Researcher: The target is the flagellar FliJ protein from Exiguobacterium, and the sequence used here may be only one domain of it.
Target sequence: MKTIYERIIPLAEAEKDRVSKHTAEKKKQYEVEVEKLYHLLVRYEAFLKAQNETGTVELLASQYRERARDVVKQQIERQQLYVTQAKNQYERAQIDLKEALIEEKKFTRLQSNQLEENRRTLALVEQNQMDELALLQFGRRRTT
Starting binder, the first baseline: MKEKIKEIKKWIEEKIKRVDKLGDKKKTKNLNALLFMLIAIVQELEKKDDEGASDDELEELLDIIEEFQDDIDKLLEKVEKEVEEEKKKN

A model of the two together, with the target as the first chain:
Amino acid sequence: MKTIYERIIPLAEAEKDRVSKHTAEKKKQYEVEVEKLYHLLVRYEAFLKAQNETGTVELLASQYRERARDVVKQQIERQQLYVTQAKNQYERAQIDLKEALIEEKKFTRLQSNQLEENRRTLALVEQNQMDELALLQFGRRRTT
Amino acid sequence: MKEKIKEIKKWIEEKIKRVDKLGDKKKTKNLNALLFMLIAIVQELEKKDDEGASDDELEELLDIIEEFQDDIDKLLEKVEKEVEEEKKKN
């Protein structure tokens, strides 16, 4: 049995699949930016710890250390912005995916309802045909 | 400047290989910290060069890079000697 939703449901499924793929891409992009930040932070902290240990003062005893630290600190701050941007893009994609899933389910539910109504209509038609046949058989016996 | 950056990157790659050969995580900890900082500063130099930063700003970053290279060379030779001496005791 066909419904008016037969053409619509594949389109809603294709849109949901497209948005799902886009969401996965944004998740991966976010994870890449987070990984970059993590490595910068871990290595920057290792450098600070090495500077504070006795016995390393001789290796880094100049004012260029302070300037280098400022350069990397700026890099970390810049990477934090990239993480925030990627997070926002991923969160927007997740919202779009939820909306696409709801729309797909809406049409699937509408099709199910229509199929149930079609089933009820067919059963009524079949019952009326049986009732008509019974009346014809009963009426012939009565008139004659 | 692009050529100078390429030369510095090659220098870094060769030093990383020498550090990796040593295989002693404790003795190479500070070397790896210096190499990471140098890589980050070279990346900033490359970014600033692409943006058309002033000659003074680029030279400041190059001065920092040179100081890190000197410190890495000194520390690497020290650590390589220490690792070789430990092998002779065993």
């Amino acid at each position: 049995m066909k419904t008016i939703y037969e053409r619509i449901i594949p389109l809603a499924e294709a849109e949901k699949d497209r948005v799902s793929k886009h969401t996965a891409e944004k998740k991966k992009q976010y994870e890449v930016e987070v990984e970059k930040l993590y490595h910068l932070l871990v290595r920057y902290e290792a450098f600070l710890k090495a500077q504070n240990e006795t016995g390393t003062v001789e290796l880094l005893a100049s004012q260029y250390r302070e300037r280098a630290r400022d350069v990397v600190k700026q890099q970390i701050e810049r990477q934090q912005l990239y993480v925030t941007q990627a997070k926002n893009q991923y969160e927007r994609a997740q919202i779009d995916l939820k909306e696409a899933l709801i729309e797909e389910k809406k049409f699937t539910r509408l099709q199910s309802n229509q199929l149930e109504e079609n089933r009820r209509t067919l059963a009524l038609v079949e019952q009326n045909q049986m009732d008509e046949l019974a009346l014809l058989q009963f009426g012939r016996r009565r008139t004659t | 400047m692009k050529e100078k950056i390429k030369e510095i990157k090659k220098w870094i790659e060769e030093k990383i290989k020498r550090v990796d050969k040593l295989g002693d995580k404790k003795k190479t900890k500070n070397l790896n910290a210096l190499l990471f900082m140098l890589i980050a500063i070279v990346q900033e130099l490359e970014k600033k060069d692409d943006e058309g930063a002033s000659d003074d700003e680029l030279e400041e970053l190059l001065d920092i890079i040179e100081e890190f290279q000197d410190d890495i060379d000194k520390l690497l030779e020290k650590v390589e000697k220490e690792v070789e001496e430990e092998k002779k005791k065993n």
Every structure and every binding effect discussed here is computed; none has been measured. The first design is E44Q + E60Q + I64W. It makes two acidic side chains neutral, one on the binder's second helix and one on its third, and enlarges an aliphatic side chain on the third. How does it fare?

Modeller: Predicted binding is far weaker, so the baseline stays as it is. In the baseline, binder Glu44 packs on target Val71, hydrogen-bonds to target Gln75 and forms a salt bridge with target Arg78. Binder Glu60 packs on target Arg67 and pairs with its charge, while binder Ile64 rests on target Tyr64 and Arg67. The modified binder has no reliably predicted placement, so no new contacts can be read. A plausible reason is the loss of two negative charges that face arginines, but the three replacements come together and none can be blamed alone.

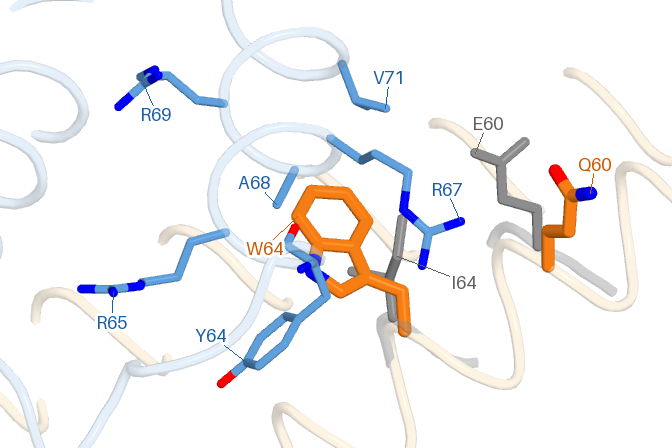
Close-up of I64W and E60Q laid onto the earlier design's pose, with the old side chains in gray, the new ones in orange and target residues, including Tyr64, Arg67 and Ala68, in blue. Dashes in these pictures mark polar contacts in a single prediction; a bond that most other predictions lack is treated as absent in the text.

Researcher: Take E67Q on the third helix, a single replacement that removes a charge and barely alters the size. What does the prediction say?

Modeller: It comes out about level with the baseline, which is kept. Binder Glu67 packs on target Tyr64, and Gln67 does the same. The likely reason is that this contact depends on the body of the side chain more than on its charge, since tyrosine is uncharged.

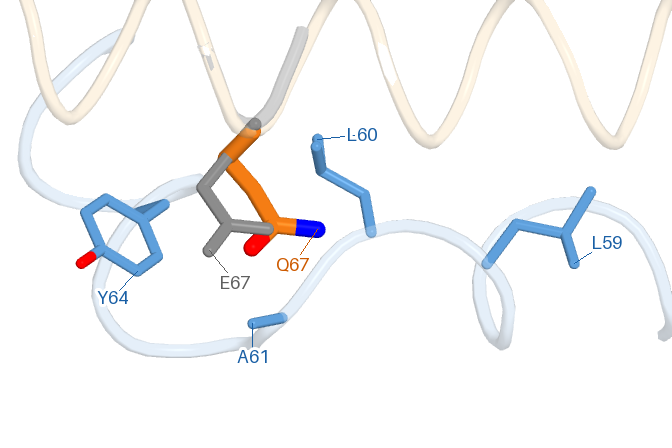
Close-up of E67Q beside target Tyr64, Leu59 and Leu60.

Researcher: E44D goes back to the second helix. The charge remains, but the side chain is shorter. Does that matter?

Modeller: It is inferior by the score, and by a wide margin; the baseline is unchanged. Glu44 has three target partners in the baseline: Val71 by packing, Gln75 by a hydrogen bond and Arg78 by a salt bridge. With Asp44 the model no longer settles on a dependable pose, so the fate of each contact is unknown. Because this replacement stands alone, the loss belongs to it. The shorter acid may not reach partners that glutamate can, which would mean that negative charge by itself is not enough here.

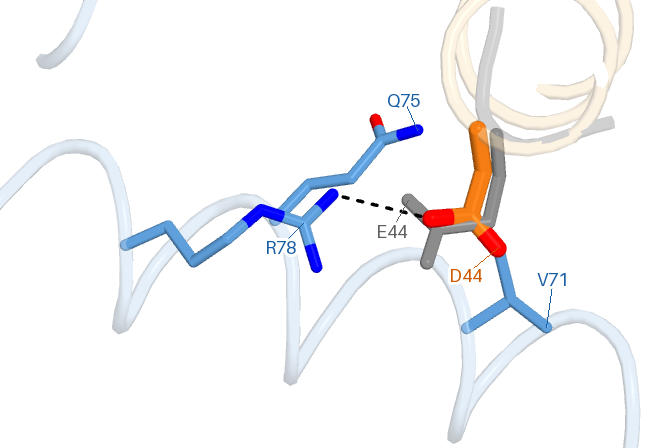
Close-up of E44D near target Val71, Gln75 and Arg78.

Researcher: Now A40D, also on the second helix, which puts a charged side chain where there is only a methyl group. What happens?

Modeller: Predicted binding is stronger, and A40D becomes part of the baseline. Ala40 offers target Gln75 a hydrogen bond from its backbone, and Asp40 keeps it. The new side chain adds a salt bridge with target Arg43, and this opposite-charge pairing is the likely source of the gain. There are small shifts nearby too: binder Asn30 now packs on target Ala50, Leu34 on target Phe47 and Met37 on target Tyr44, while Met37 loses its contact with target Ala68.

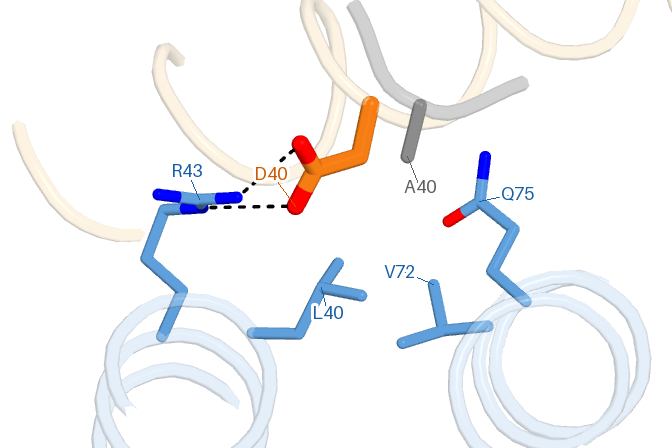
Close-up of A40D with target Arg43, Gln75, Leu40 and Val72.

Researcher: The next design is M37F + K47F + D63E. Two aromatic rings enter the second helix, one of them in place of a lysine, and an acid on the third helix grows longer. How does the set do?

Modeller: It comes out ahead in the prediction, and all three replacements are carried forward. Met37 packs on target Tyr44, Phe47 and Val72; Phe37 keeps those contacts and adds target Ala68. Lys47 lies against target Arg78, which has the same charge, whereas Phe47 packs on that arginine without the repulsion. Asp63 only grazes target Tyr64 and Arg67, but Glu63 forms a salt bridge with Arg67. There is a cost, as the salt bridge from binder Lys29 to target Glu53 and the hydrogen bond from binder Glu44 to target Gln75 both disappear. The gain probably reflects better nonpolar cover and better-matched charges, though the design can't show how much each replacement contributes.

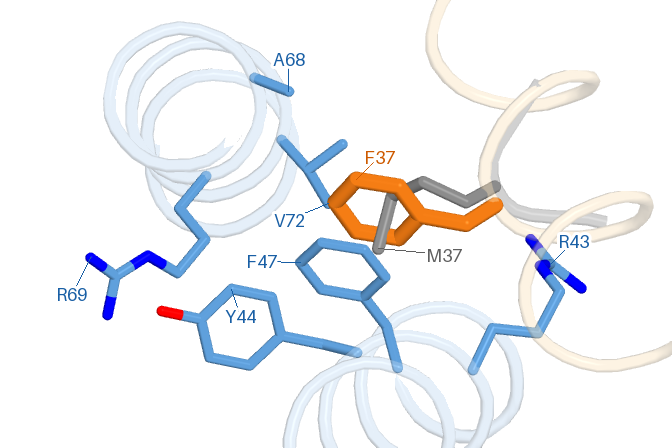
Close-up of M37F among target Tyr44, Phe47, Ala68 and Val72.

Researcher: F68W exchanges one aromatic side chain on the third helix for a larger one. Is the extra size useful or harmful?

Modeller: It is computed to be strongly unfavorable, so Phe68 stays. The listed contacts hardly explain this, because Phe68 packs on target Phe47 and Ala68, and Trp68 packs on the same two. One possibility is that the bulkier ring fits this spot less well, a strain that a list of contacts would not reveal.

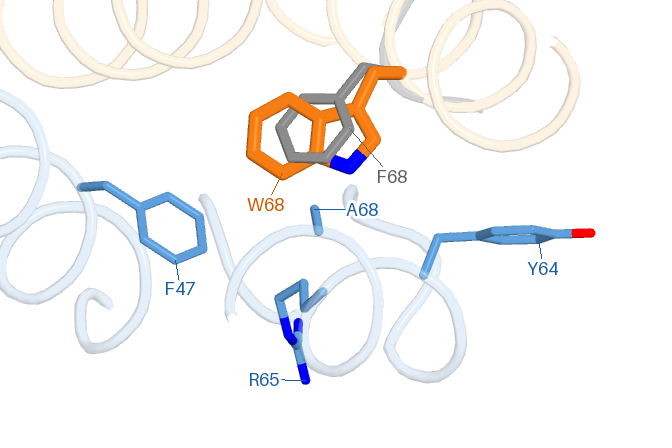
Close-up of F68W beside target Phe47, Ala68 and Tyr64.

Researcher: E44Y tries position 44 again, this time with a large aromatic side chain that carries no charge. What is the result?

Modeller: Predicted binding is weaker, though the drop is smaller than with E44D, and the baseline keeps Glu44. Tyr44 still packs on target Val71 and Gln75, and it gains a hydrogen bond to target Gln74. What it lacks is the salt bridge with target Arg78, and that missing charge pair is the likeliest reason for the decline. Elsewhere, binder Phe37 loses target Tyr44 and binder Glu63 loses its salt bridge with target Arg67, while binder Lys29 regains target Glu53.

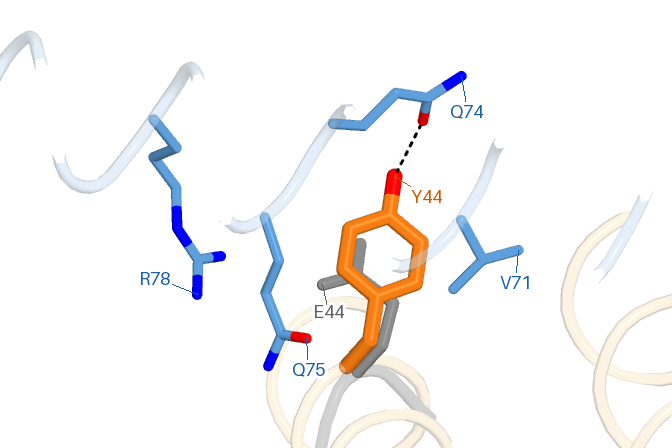
Close-up of E44Y with target Val71, Gln74, Gln75 and Arg78.

Researcher: L34M + F37Y + D40E changes three neighbors on the second helix, each to a fairly similar side chain. Does the prediction tolerate that?

Modeller: No, it falls far behind, and the baseline stands. In that baseline, Leu34 packs on target Phe47, and Phe37 covers target Tyr44, Phe47, Ala68 and Val72. Asp40 packs on target Arg43, pairs with its charge and keeps its backbone hydrogen bond to target Gln75. The new binder can't be placed with confidence, so its contacts are unknown. Tyrosine's hydroxyl may sit poorly in a largely nonpolar patch, but the design does not separate that effect from the other two replacements.

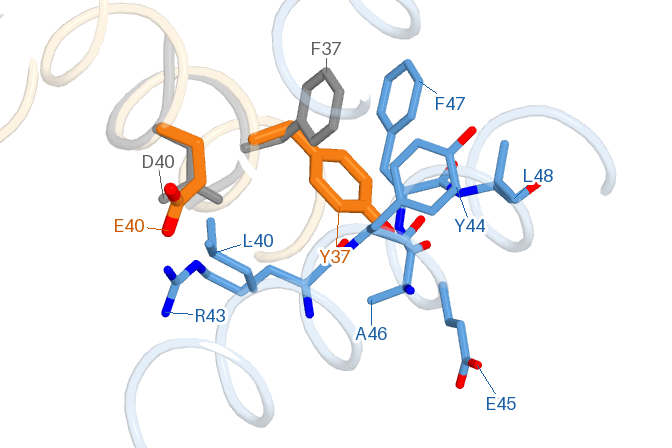
Close-up of F37Y and D40E laid onto the earlier design's pose, near target Arg43, Tyr44 and Phe47.

Researcher: What about L34G + L61E + K74L? It strips a side chain from the second helix, puts a charge in place of a leucine on the third, and turns a lysine there into a leucine.

Modeller: This design is far inferior by the score and is not adopted. Leu34 packs on target Phe47 and Leu61 on target Val71, while Lys74 has no lasting target contact. No trustworthy pose emerges for the variant. The probable reason is the removal of two nonpolar side chains that meet nonpolar target residues, although K74L is in the mix as well.

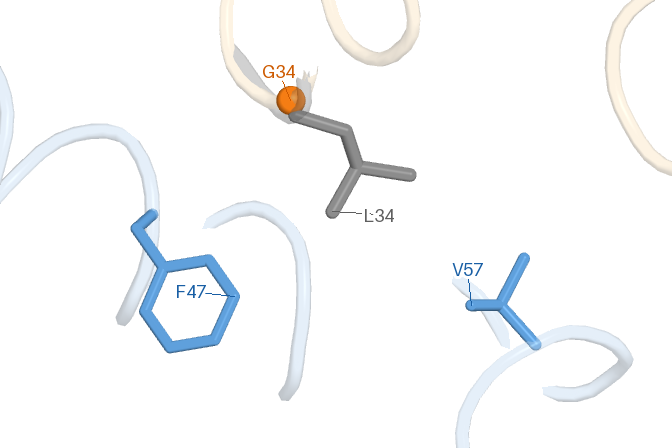
Close-up of L34G laid onto the earlier design's pose, near target Phe47 and Val57.

Researcher: N30S, near the start of the second helix, swaps one small polar side chain for a smaller one. Does it change anything?

Modeller: Nothing that counts: predicted binding is about the same, and Asn30 is retained. Asn30 packs on target Ala50, whereas Ser30 gives up that contact and hydrogen-bonds to target Glu53. One modest contact seems to be traded for another.

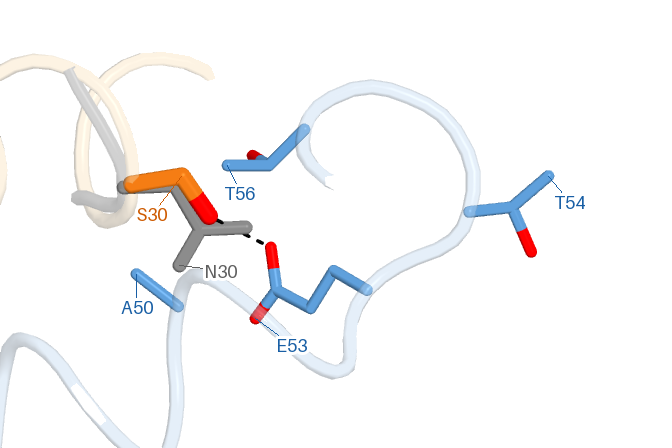
Close-up of N30S near target Ala50, Glu53 and Thr56.

Researcher: D40Q + E63M + K74Y removes an acid from each of the two helices and adds an aromatic ring on the third. How does that compare?

Modeller: It comes out far behind in the prediction, and the baseline holds. Asp40 gives up its salt bridge with target Arg43; Gln40 packs on target Leu40 and Val72 instead, keeping only the backbone hydrogen bond to Gln75. Glu63 gives up its salt bridge with target Arg67, and Met63 packs on target Tyr64. Tyr74 gains target Leu59, where Lys74 had no steady partner. Other contacts move as well: binder Lys29 pairs with target Glu53, Ile64 reaches Tyr64 and Phe68 reaches Leu60, but Asn30, Ala33 and Leu34 lose Ala50, Ala46 and Phe47. Losing two charge pairs with arginines may outweigh the new packing, but the shares can't be divided.

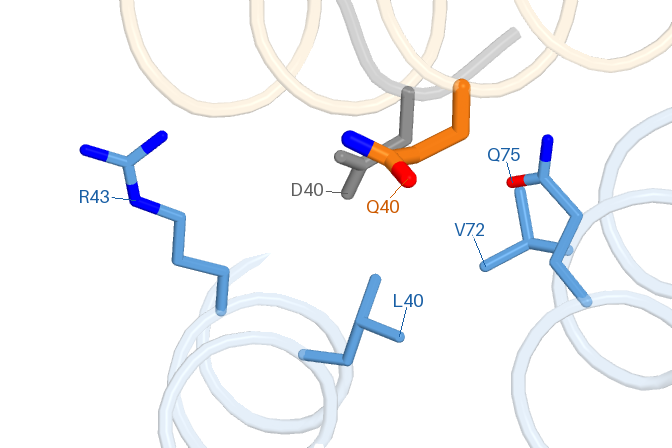
Close-up of D40Q with target Leu40, Arg43, Val72 and Gln75.

Researcher: D40E + F47M + K74G keeps the acid at position 40 but lengthens it, replaces an aromatic ring with a flexible chain, and removes the side chain at 74. What is the verdict?

Modeller: It is computed to be far less favorable than the baseline, which remains. The contacts give little warning. Glu40 keeps the packing and salt bridge with target Arg43 and the backbone hydrogen bond to Gln75, and adds packing on target Leu40. Met47 still packs on target Arg78, position 74 has no steady target contact before or after, and binder Lys29 even regains target Glu53. Glycine tends to loosen helices, so K74G could be involved, but nothing here isolates it.

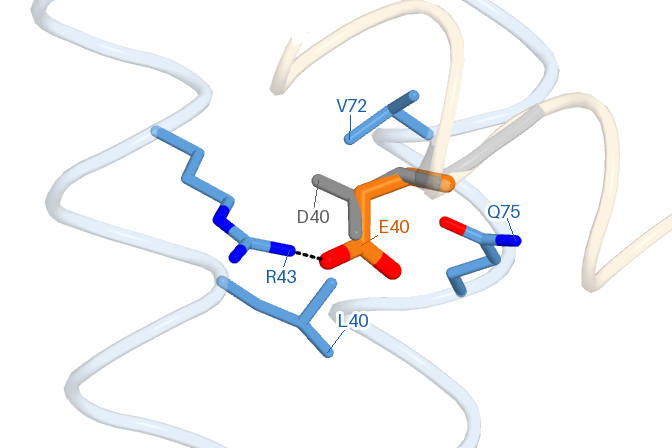
Close-up of D40E with target Arg43, Leu40 and Gln75.

Researcher: D40S + E67Q + E77V removes three negative charges, one from the second helix and two from the third. Where does it land?

Modeller: Roughly level with the baseline, so nothing is carried forward. Ser40 loses the salt bridge but hydrogen-bonds to target Arg43, and the backbone hydrogen bond to Gln75 survives. Gln67 packs on target Tyr64 just as Glu67 does, and position 77 has no steady target contact either way. A small polar group may be enough to satisfy Arg43, though an offsetting effect from another replacement can't be excluded.

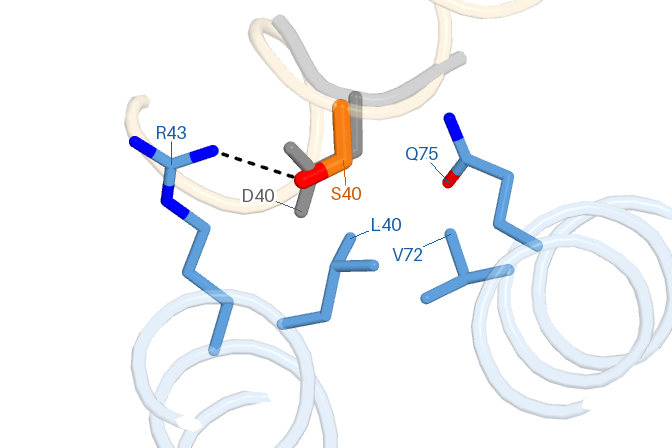
Close-up of D40S with target Arg43, Gln75, Leu40 and Val72.

Researcher: D71A on the third helix removes a charged group and leaves a small nonpolar side chain. What does that do?

Modeller: Predicted binding is stronger, and the baseline now carries Ala71. Asp71 only brushes target Leu60 and Ala61. Ala71 packs on target Leu59 and Leu60, and binder Phe68 reaches Leu60 too. As a lone replacement, it earns the gain itself, most likely because a nonpolar side chain suits a leucine-rich surface better than a charged one.

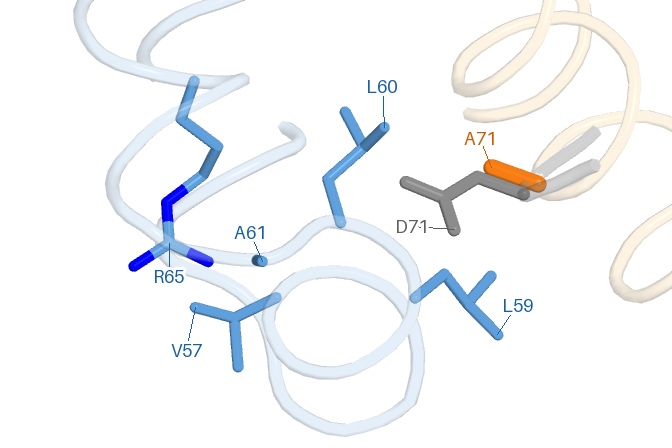
Close-up of D71A near target Leu59, Leu60 and Ala61.

Researcher: L35I, on the second helix, swaps two aliphatic side chains of equal size but different shape. Does the prediction notice?

Modeller: Very much so: it is far inferior by the score, and Leu35 stays. Neither Leu35 nor Ile35 has a steady contact with the target, so the interface does not explain the drop. Its cause remains open.

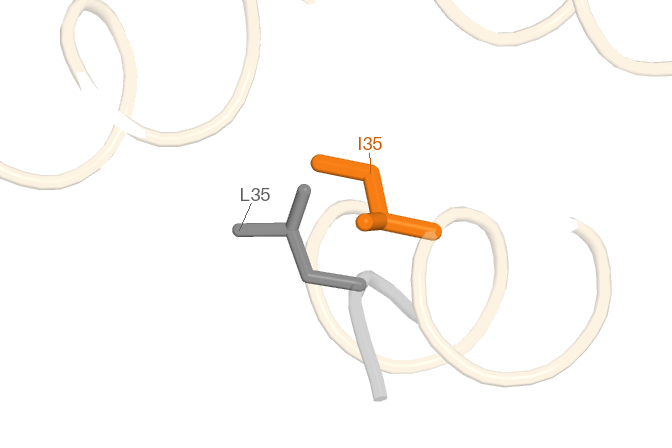
Close-up of L35I, where no target residue lies close enough to be drawn.

Researcher: Last, L34V + Q43D + K89N: a slightly smaller aliphatic side chain and a new acid on the second helix, and a lost positive charge near the end of the third. How does it rank?

Modeller: About even with the baseline, which is left unchanged. Val34 packs on target Phe47 as Leu34 does. Position 43 merely skims target Gln75 with either side chain, position 89 has no steady target contact, and binder Asp40 gains packing on target Leu40. The near-tie fits how little the contacts change.

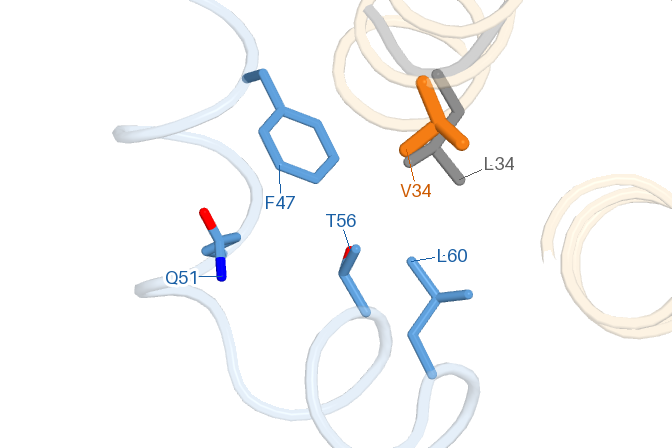
Close-up of L34V near target Phe47, Leu60 and Thr56.

Researcher: Which design stands as the best, and what does it contain?

Modeller: It is the baseline that took in D71A. Relative to the start it carries A40D + M37F + K47F + D63E + D71A, and its predicted binding is far stronger.
Final binder: MKEKIKEIKKWIEEKIKRVDKLGDKKKTKNLNALLFFLIDIVQELEFKDDEGASDDELEELLEIIEEFQDAIDKLLEKVEKEVEEEKKKN

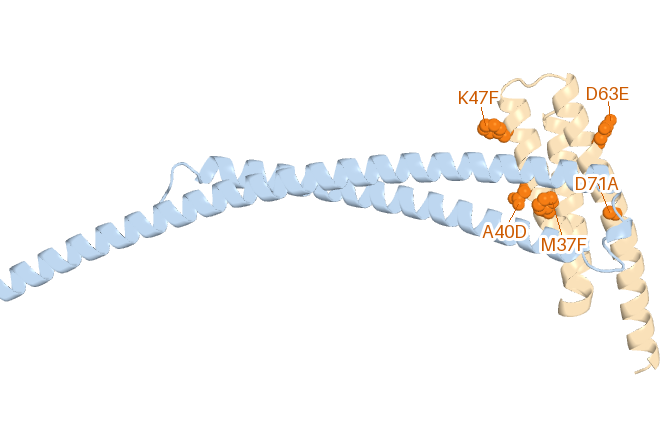
The whole final complex, with the target in pale blue, the binder in pale orange and the side chains that differ from the start as orange spheres.

Researcher: So what does this target want from a binder?

Modeller: The predictions favor two binder helices that combine nonpolar packing with well-placed acids. On the second helix, Phe37 covers target Tyr44, Phe47, Ala68 and Val72, while Leu34 adds to the cover on Phe47. Valine at 34 appears tolerable; glycine and methionine occur only in losing combinations. On the third helix, the predictions favor phenylalanine at 68 over tryptophan, and a small nonpolar residue at 71, against Leu59 and Leu60, over aspartate.

The target's arginines call for more specific partners. Position 44 is the strictest: glutamate, facing Arg78, is preferred to aspartate and tyrosine, each tested alone. At 40, aspartate facing Arg43 improves on alanine, and serine looks comparable within a combination. Glutamate and glutamine there appear only in designs that fall far behind, so their own effects are unsettled. Glu63 facing Arg67 and Phe47 packing on Arg78 arrive together with Phe37, so their separate value is also unproven.

Some positions are forgiving: 67 accepts glutamate or glutamine, and 30 accepts asparagine or serine. What the predictions advise against is shortening or neutralizing Glu44, enlarging Phe68, or leaving a charge against the leucines near position 71. They also favor keeping Leu35, even though it has no steady contact with the target, a reminder that a list of contacts does not capture everything the prediction responds to.